The target is a polymerase beta nucleotidyltransferase domain-containing protein from Gammaproteobacteria.

Target sequence: MKDSIAIQDALVELATHDENIAVLWLYGSRAKGTATARSDYDLAVAFRTFEKDPLERRLRPELLAQVWQDALGLAEDKLSLVDINLAPLPLAHAIIRTGRVLLANDRMRLIREEQRIGSMWEIDHLYHQRHFA

Starting minibinder: GSLKERYHEYRKELAIAAALLIPRSEKRIPEAKRRIESGEGDQEDNRKELAHSQIEAPQAIKLYHKYMRQL

A model of the two together, with the target as the first chain:
């Protein structure tokens, strides 16, 4: 428990000092309170900048996870980062509904992501009602 | 495919992506340094690109080796 709280606080501190991070969420077992000491940290990030290069964009959360693991002395694959704008809709929706916001350097971006993902989810739900009800 | 085959293909894709990123990231370093020395372009952008690439290149190498070990 102490180690988990210390790691989470350190992640927030690293994210606070990264100007390209607008929002950081925690989700999965650690957000639900079902984690063990061996559980991974499931994290989602809203980056401030749009990365135009698809190769860079795909690898950006993977590279960040590695930088953070090195900085905190964490084992390989201890952190799992997804870009909220690249996450599949069901995952993105679960993150904003049941995840925890660890940091919102840009509160307007947080509101916009919640609205975007919520609206996309409602559209998908309405489509199902019209075509399968 | 089997779960093992899908897991293998996923790691191959990430290894290839990292391998392609490495030379691009490494090339940006001397290019950014040259622009800084010559005064070409926006100097704050040049310095940010240099700093980013100097972190990215060694991390991309580590990432490549990680995925290759997992294949």

All structures here are computed rather than measured, as is every verdict on whether a substitution strengthens, weakens or maintains binding.

The first design makes the binder substitution Gln59Arg, in helix 2, and is predicted to be very helpful. Glutamine hydrogen-bonds to target Gln66 and Asp70, whereas arginine lies against target Gln66 and Val67 and forms a salt bridge with Asp70. Charge pairing probably drives the gain, though binder Leu3 and Arg6 also come to rest on target Pro90. This design becomes the incumbent.

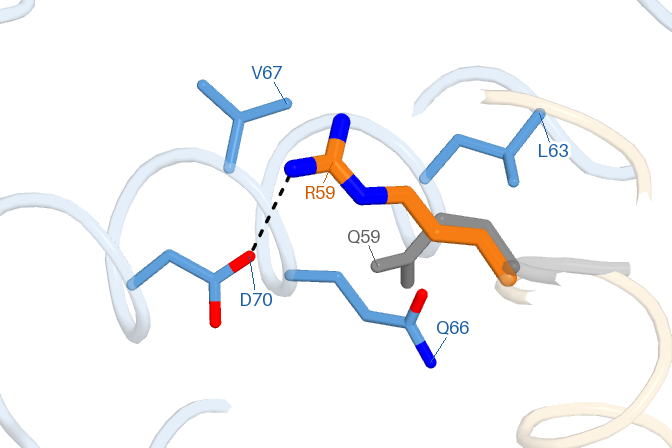
Gln59Arg near target Gln66, Val67 and Asp70, with the old binder laid onto the new pose, the old side chain gray, the new one orange and target residues blue. These views use one predicted model apiece and draw its polar contacts as dashes; the description keeps to bonds found in a majority of the models.

Combining Arg24Asn, Arg28His, Ala60Val and Arg69Ala is predicted to be very harmful. Binder Arg24 gives up its salt bridges to target Asp53 and Glu56, and binder Arg69 its bridge to target Asp77. Neither replacement holds a lasting contact. Withdrawing positive charge from an acidic surface is a plausible cause, but no substitution can be singled out.

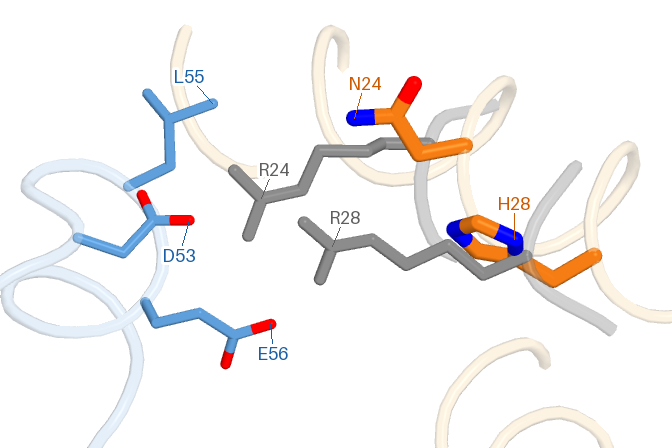
Arg24Asn and Arg28His beside target Asp53, Leu55 and Glu56.

Arg59Tyr is predicted to do great harm. Tyrosine still lies against target Gln66 and Val67, but offers Asp70 a hydrogen bond in place of a salt bridge. Glutamine does likewise and also trails arginine badly, which suggests that this site rewards a positive charge over a neutral donor.

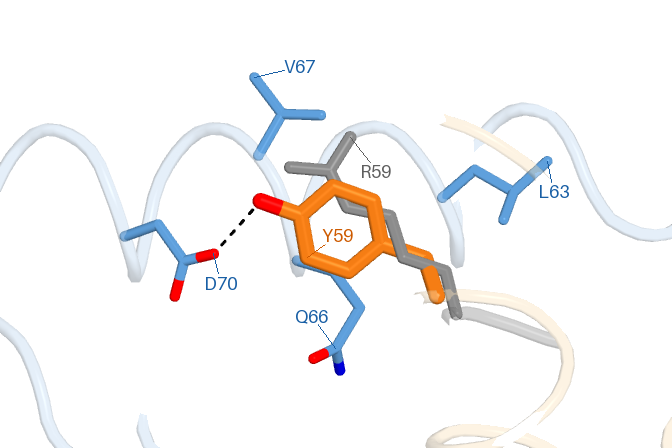
Arg59Tyr with target Gln66, Val67 and Asp70.

For Leu20Tyr, Ala60Thr, Leu63Asp and Arg69Pro together, the prediction is severe harm. The binder cannot be placed reliably, so only the old contacts offer clues. Aspartate would bring a negative charge to where binder Leu63 meets target Glu62 and Leu63. Proline would remove the salt bridge to target Asp77 and could disturb the end of helix 2.

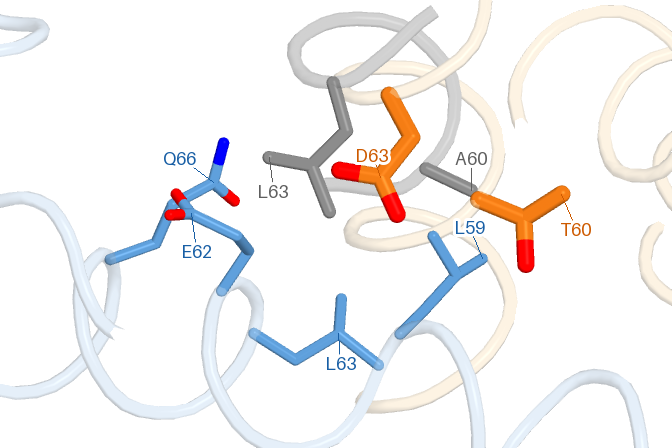
Leu63Asp and Ala60Thr, laid onto the incumbent's pose, near target Leu59, Glu62, Leu63 and Gln66.

A design carrying Tyr10Phe, Ala17Thr, Arg59Ala and Lys62Glu is also predicted to be very harmful, and its binding mode is uncertain. Alanine at binder position 59 cannot pair with target Asp70, and threonine may crowd the spot where binder Ala17 fits against target Arg58 and Leu59. The individual effects remain unresolved.

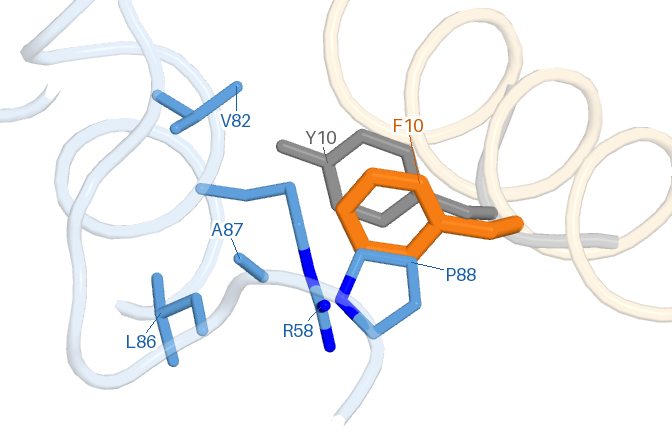
Tyr10Phe, overlaid on the incumbent's pose, near target Val82, Leu86 and Pro88.

Arg6Asn, early in helix 1, is predicted to be highly harmful. Arginine touches target Pro90 and forms a salt bridge with target Asp124, while asparagine reaches only target Pro88. The contacts may not tell the whole story: asparagine is a poor helix former, and its short polar side chain may be ill suited to this proline-rich patch.

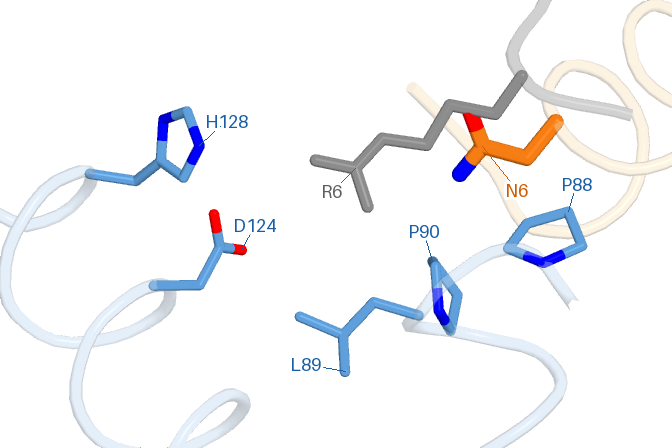
Arg6Asn beside target Pro88, Pro90 and Asp124.

Leu63Ile, in the binder's helix 2, is predicted to be helpful and joins Arg59 in the incumbent. Isoleucine stays against target Glu62 and Leu63 but leaves target Gln66, which binder Lys62 now contacts. Binder Tyr67 also gains a hydrogen bond to target Glu62. Since both side chains are hydrophobic and equal in size, the advantage probably lies in shape.

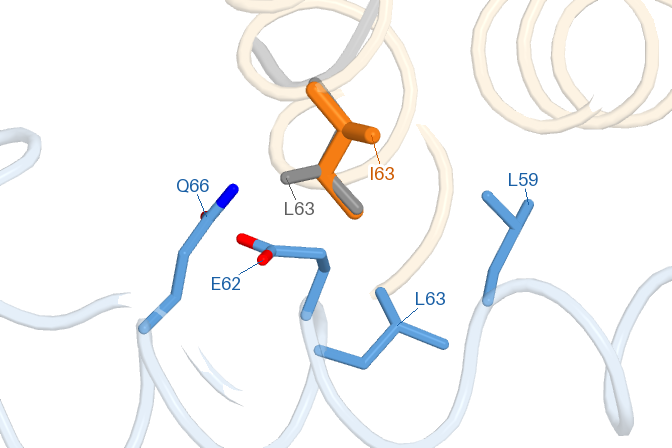
Leu63Ile among target Leu59, Glu62, Leu63 and Gln66.

The prediction for Tyr7Ile is that it is harmless, with no gain to displace the incumbent. Tyrosine rests on target Pro88 and Leu91, and isoleucine keeps no consistent contact. Binder Arg6 and Leu3 take up those same target residues, which may compensate for the missing ring.

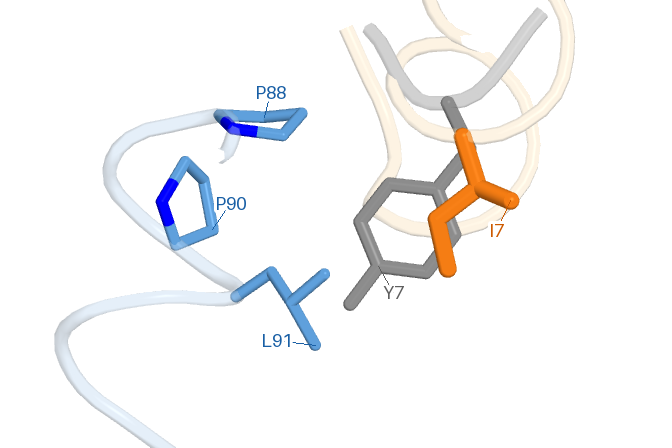
Tyr7Ile near target Pro88, Pro90 and Leu91.

Glu13Ile is predicted to be harmful. From the middle of helix 1, either side chain can lie against target Arg58, but only glutamate forms a salt bridge with it. No other contact changes, so the lost charge pair is the likely cost.

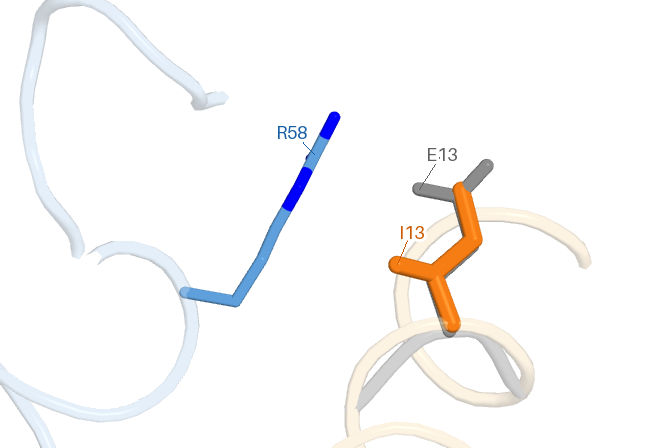
Glu13Ile opposite target Arg58.

Near the end of helix 2, Tyr67Met is predicted to be harmless, and the incumbent stands. Methionine remains against target Glu62 without tyrosine's hydrogen bond, while binder Leu14 gains contact with target Leu59. That hydrogen bond appears dispensable.

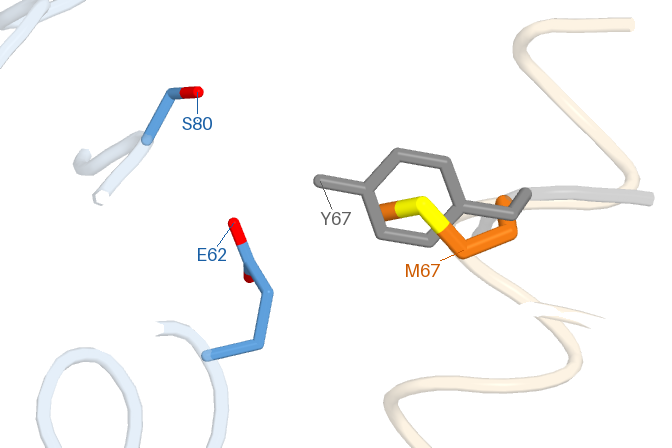
Tyr67Met with target Glu62 and Ser80.

Together, Arg6Trp, Arg24Tyr, Ile63Val and Lys66Asn are predicted to be very harmful. No dependable pose emerges. In the incumbent, binder Arg24 pairs with target Asp53 and Glu56, and binder Lys66 with target Glu62. Neutral replacements cannot keep those salt bridges, and valine offers less packing surface than isoleucine, so several losses may add up.

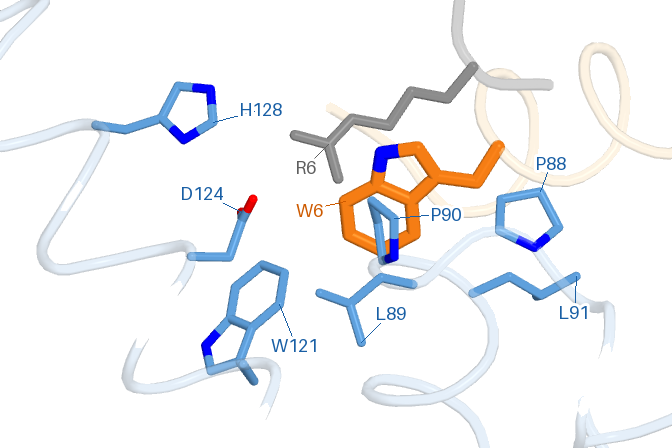
Arg6Trp, laid onto the incumbent's pose, near target Pro88, Pro90, Trp121 and Asp124.

The set Tyr7Pro, Tyr10Ser, Arg59Tyr and Lys66Arg brings a large predicted loss, again without a trustworthy pose. Arg59Tyr is already unfavorable alone. In addition, proline could distort helix 1, and serine is probably too small to cover target Val82 and Pro88 as binder Tyr10 does.

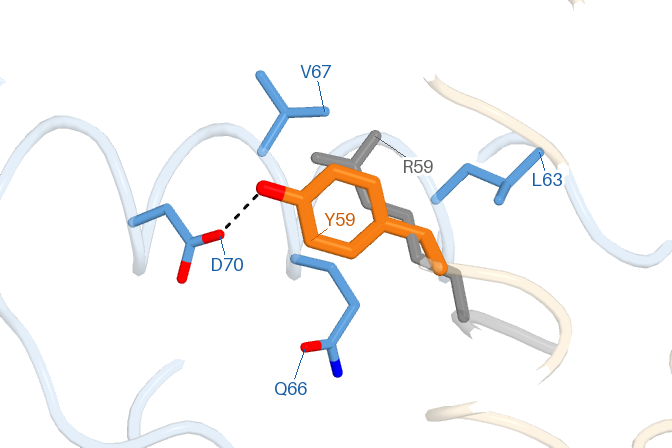
Arg59Tyr near target Leu63, Gln66, Val67 and Asp70.

Arg6Ala, Arg24Gln, His65Asn and Tyr67Met are predicted to be harmless as a group, leaving the incumbent in place. Binder Ala6 sits on target Pro88 and Pro90 with no bridge to Asp124, so losing that bridge is unlikely to explain Arg6Asn by itself. Binder Gln24 forfeits the pairing with target Asp53 and Glu56, but binder Arg28 now pairs with that glutamate and may cover the loss. Binder position 65 has no persistent contact before or after.

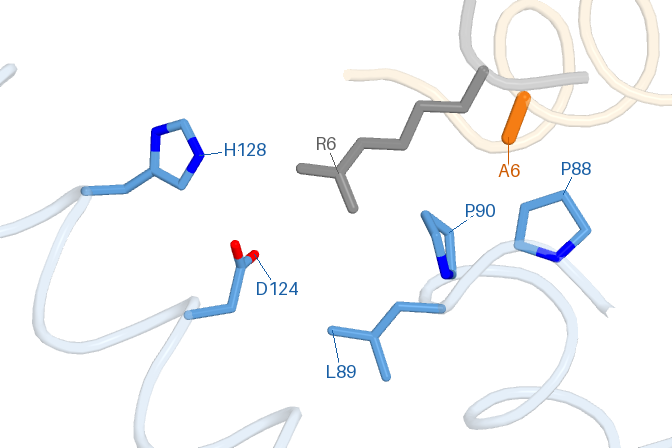
Arg6Ala beside target Pro88, Pro90 and Asp124.

With Tyr7Asp, Leu14Lys, Leu21His and His52Asn, the predicted harm is large, and the binder's placement is unclear. Lysine would put a positive charge where binder Leu14 meets target Arg58. Histidine would set a polar ring where binder Leu21 meets target Leu55 and Leu59, and aspartate would face nonpolar target Pro88 and Leu91. Any of these mismatches could contribute.

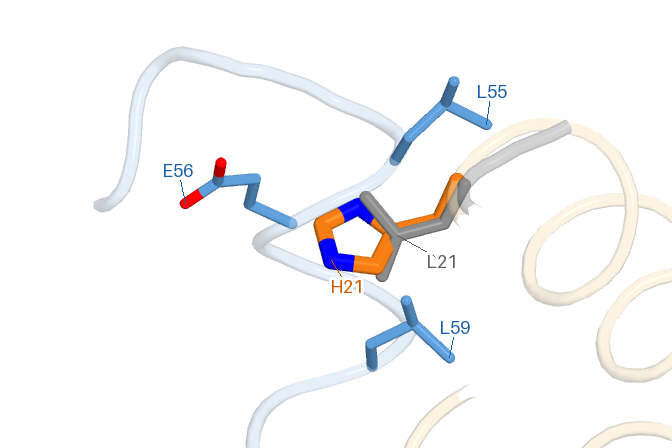
Leu21His, overlaid on the incumbent's pose, near target Leu55, Glu56 and Leu59.

Glu56Leu, in helix 2, is predicted to be harmless and is not carried forward. The binder's glutamate lies close to the target's own Glu56. Leucine removes this like-charge pairing and touches target Glu56 and Leu63. The contacts look more favorable and do not explain the lack of gain.

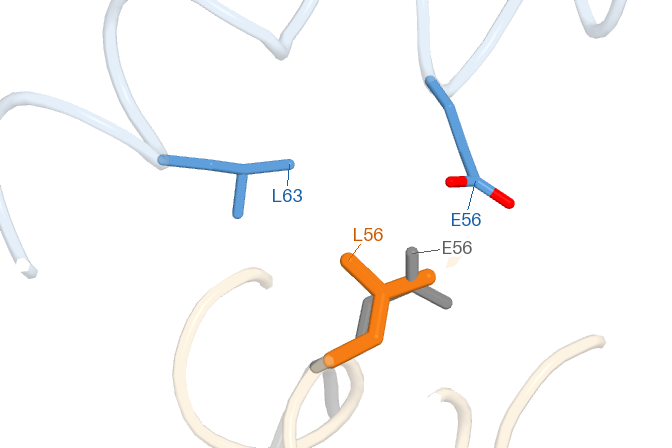
Binder Glu56Leu facing target Glu56 and Leu63.

For Lys66His, the predicted effect is harmful. Lysine reaches from helix 2 to form a salt bridge with target Glu62 and a hydrogen bond to the backbone of target Leu79. Histidine loses both, keeping contact with target Asp77 and hydrogen-bonding to it. Being shorter and mostly neutral, it seems a poorer match for this acidic site.

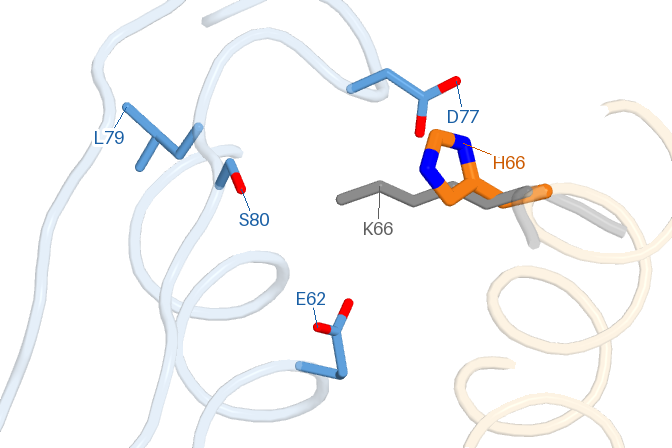
Lys66His among target Glu62, Asp77 and Leu79.

The design with Arg6Ala, Tyr7Ile, Leu20Glu and Tyr67Met is predicted to be helpful and becomes the incumbent. Binder Ala6 covers target Pro88 and Pro90, while binder Ile7 and Leu3 meet target Leu91. Binder Glu20 keeps leucine's contact with target Leu55, and binder Met67 stays on target Glu62. Elsewhere, binder Leu14 and Arg59 gain contact with target Leu59 and Leu63, respectively. Better nonpolar packing may account for the gain. However, Tyr7Ile and Tyr67Met are each neutral alone and the other substitutions are never isolated, so the credit belongs to the combination.

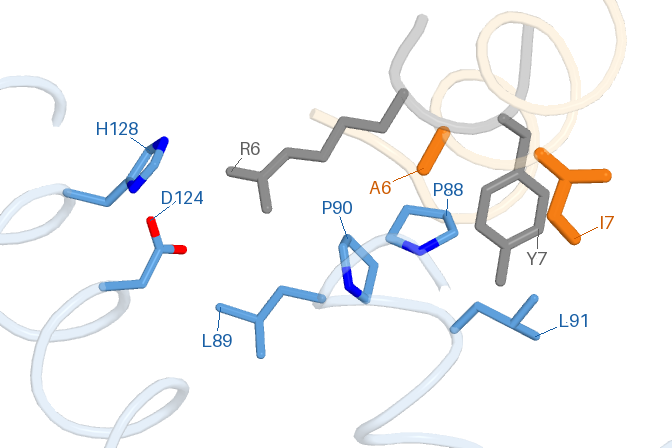
Arg6Ala and Tyr7Ile near target Pro88, Pro90 and Leu91.

This design is the best overall, carrying Arg6Ala, Tyr7Ile, Leu20Glu, Gln59Arg, Leu63Ile and Tyr67Met. Its interface is modelled with confidence, and it is predicted to bind far better than the start.

Final sequence: GSLKEAIHEYRKELAIAAAELIPRSEKRIPEAKRRIESGEGDQEDNRKELAHSQIEAPRAIKIYHKMMRQL

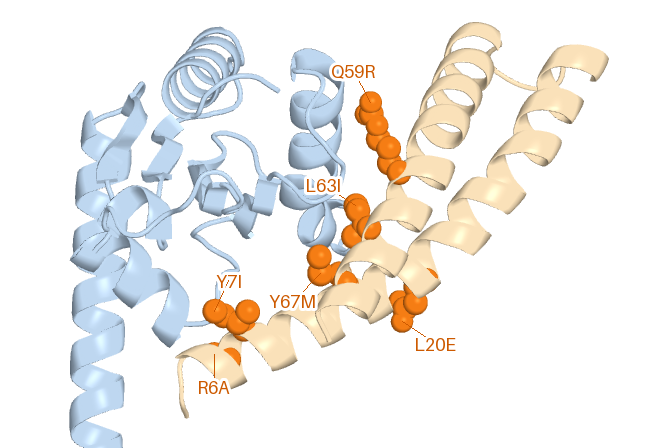
The whole final complex, with the target pale blue, the binder pale orange and the side chains that differ from the start as orange spheres.

The predictions favor a binder that covers the target's exposed leucines with nonpolar side chains and matches the charges around them. The best-supported charged positions are binder Arg59 against target Asp70, binder Lys66 against target Glu62 and the Leu79 backbone, and binder Glu13 against target Arg58. An arginine within reach of target Glu56, from binder position 24 or 28, also seems useful, though that evidence comes from combined substitutions.

For packing, isoleucine is favored over leucine at binder position 63. Binder Leu14, Ala17, Ala18 and Leu21 surround target Leu59, and binder Tyr10 covers target Val82 and Pro88, although none is tested alone. The target patch from Pro88 to Leu91 accepts nonpolar residues at binder positions 3, 6 and 7. There is some latitude at binder positions 7, 56 and 67, where the single hydrophobic replacements tried change little.

The predictions argue against neutralizing binder positions 13, 59 or 66, and against asparagine at position 6. More tentatively, they also disfavor proline within the helices and charged or polar side chains at binder positions 14, 21 and 63.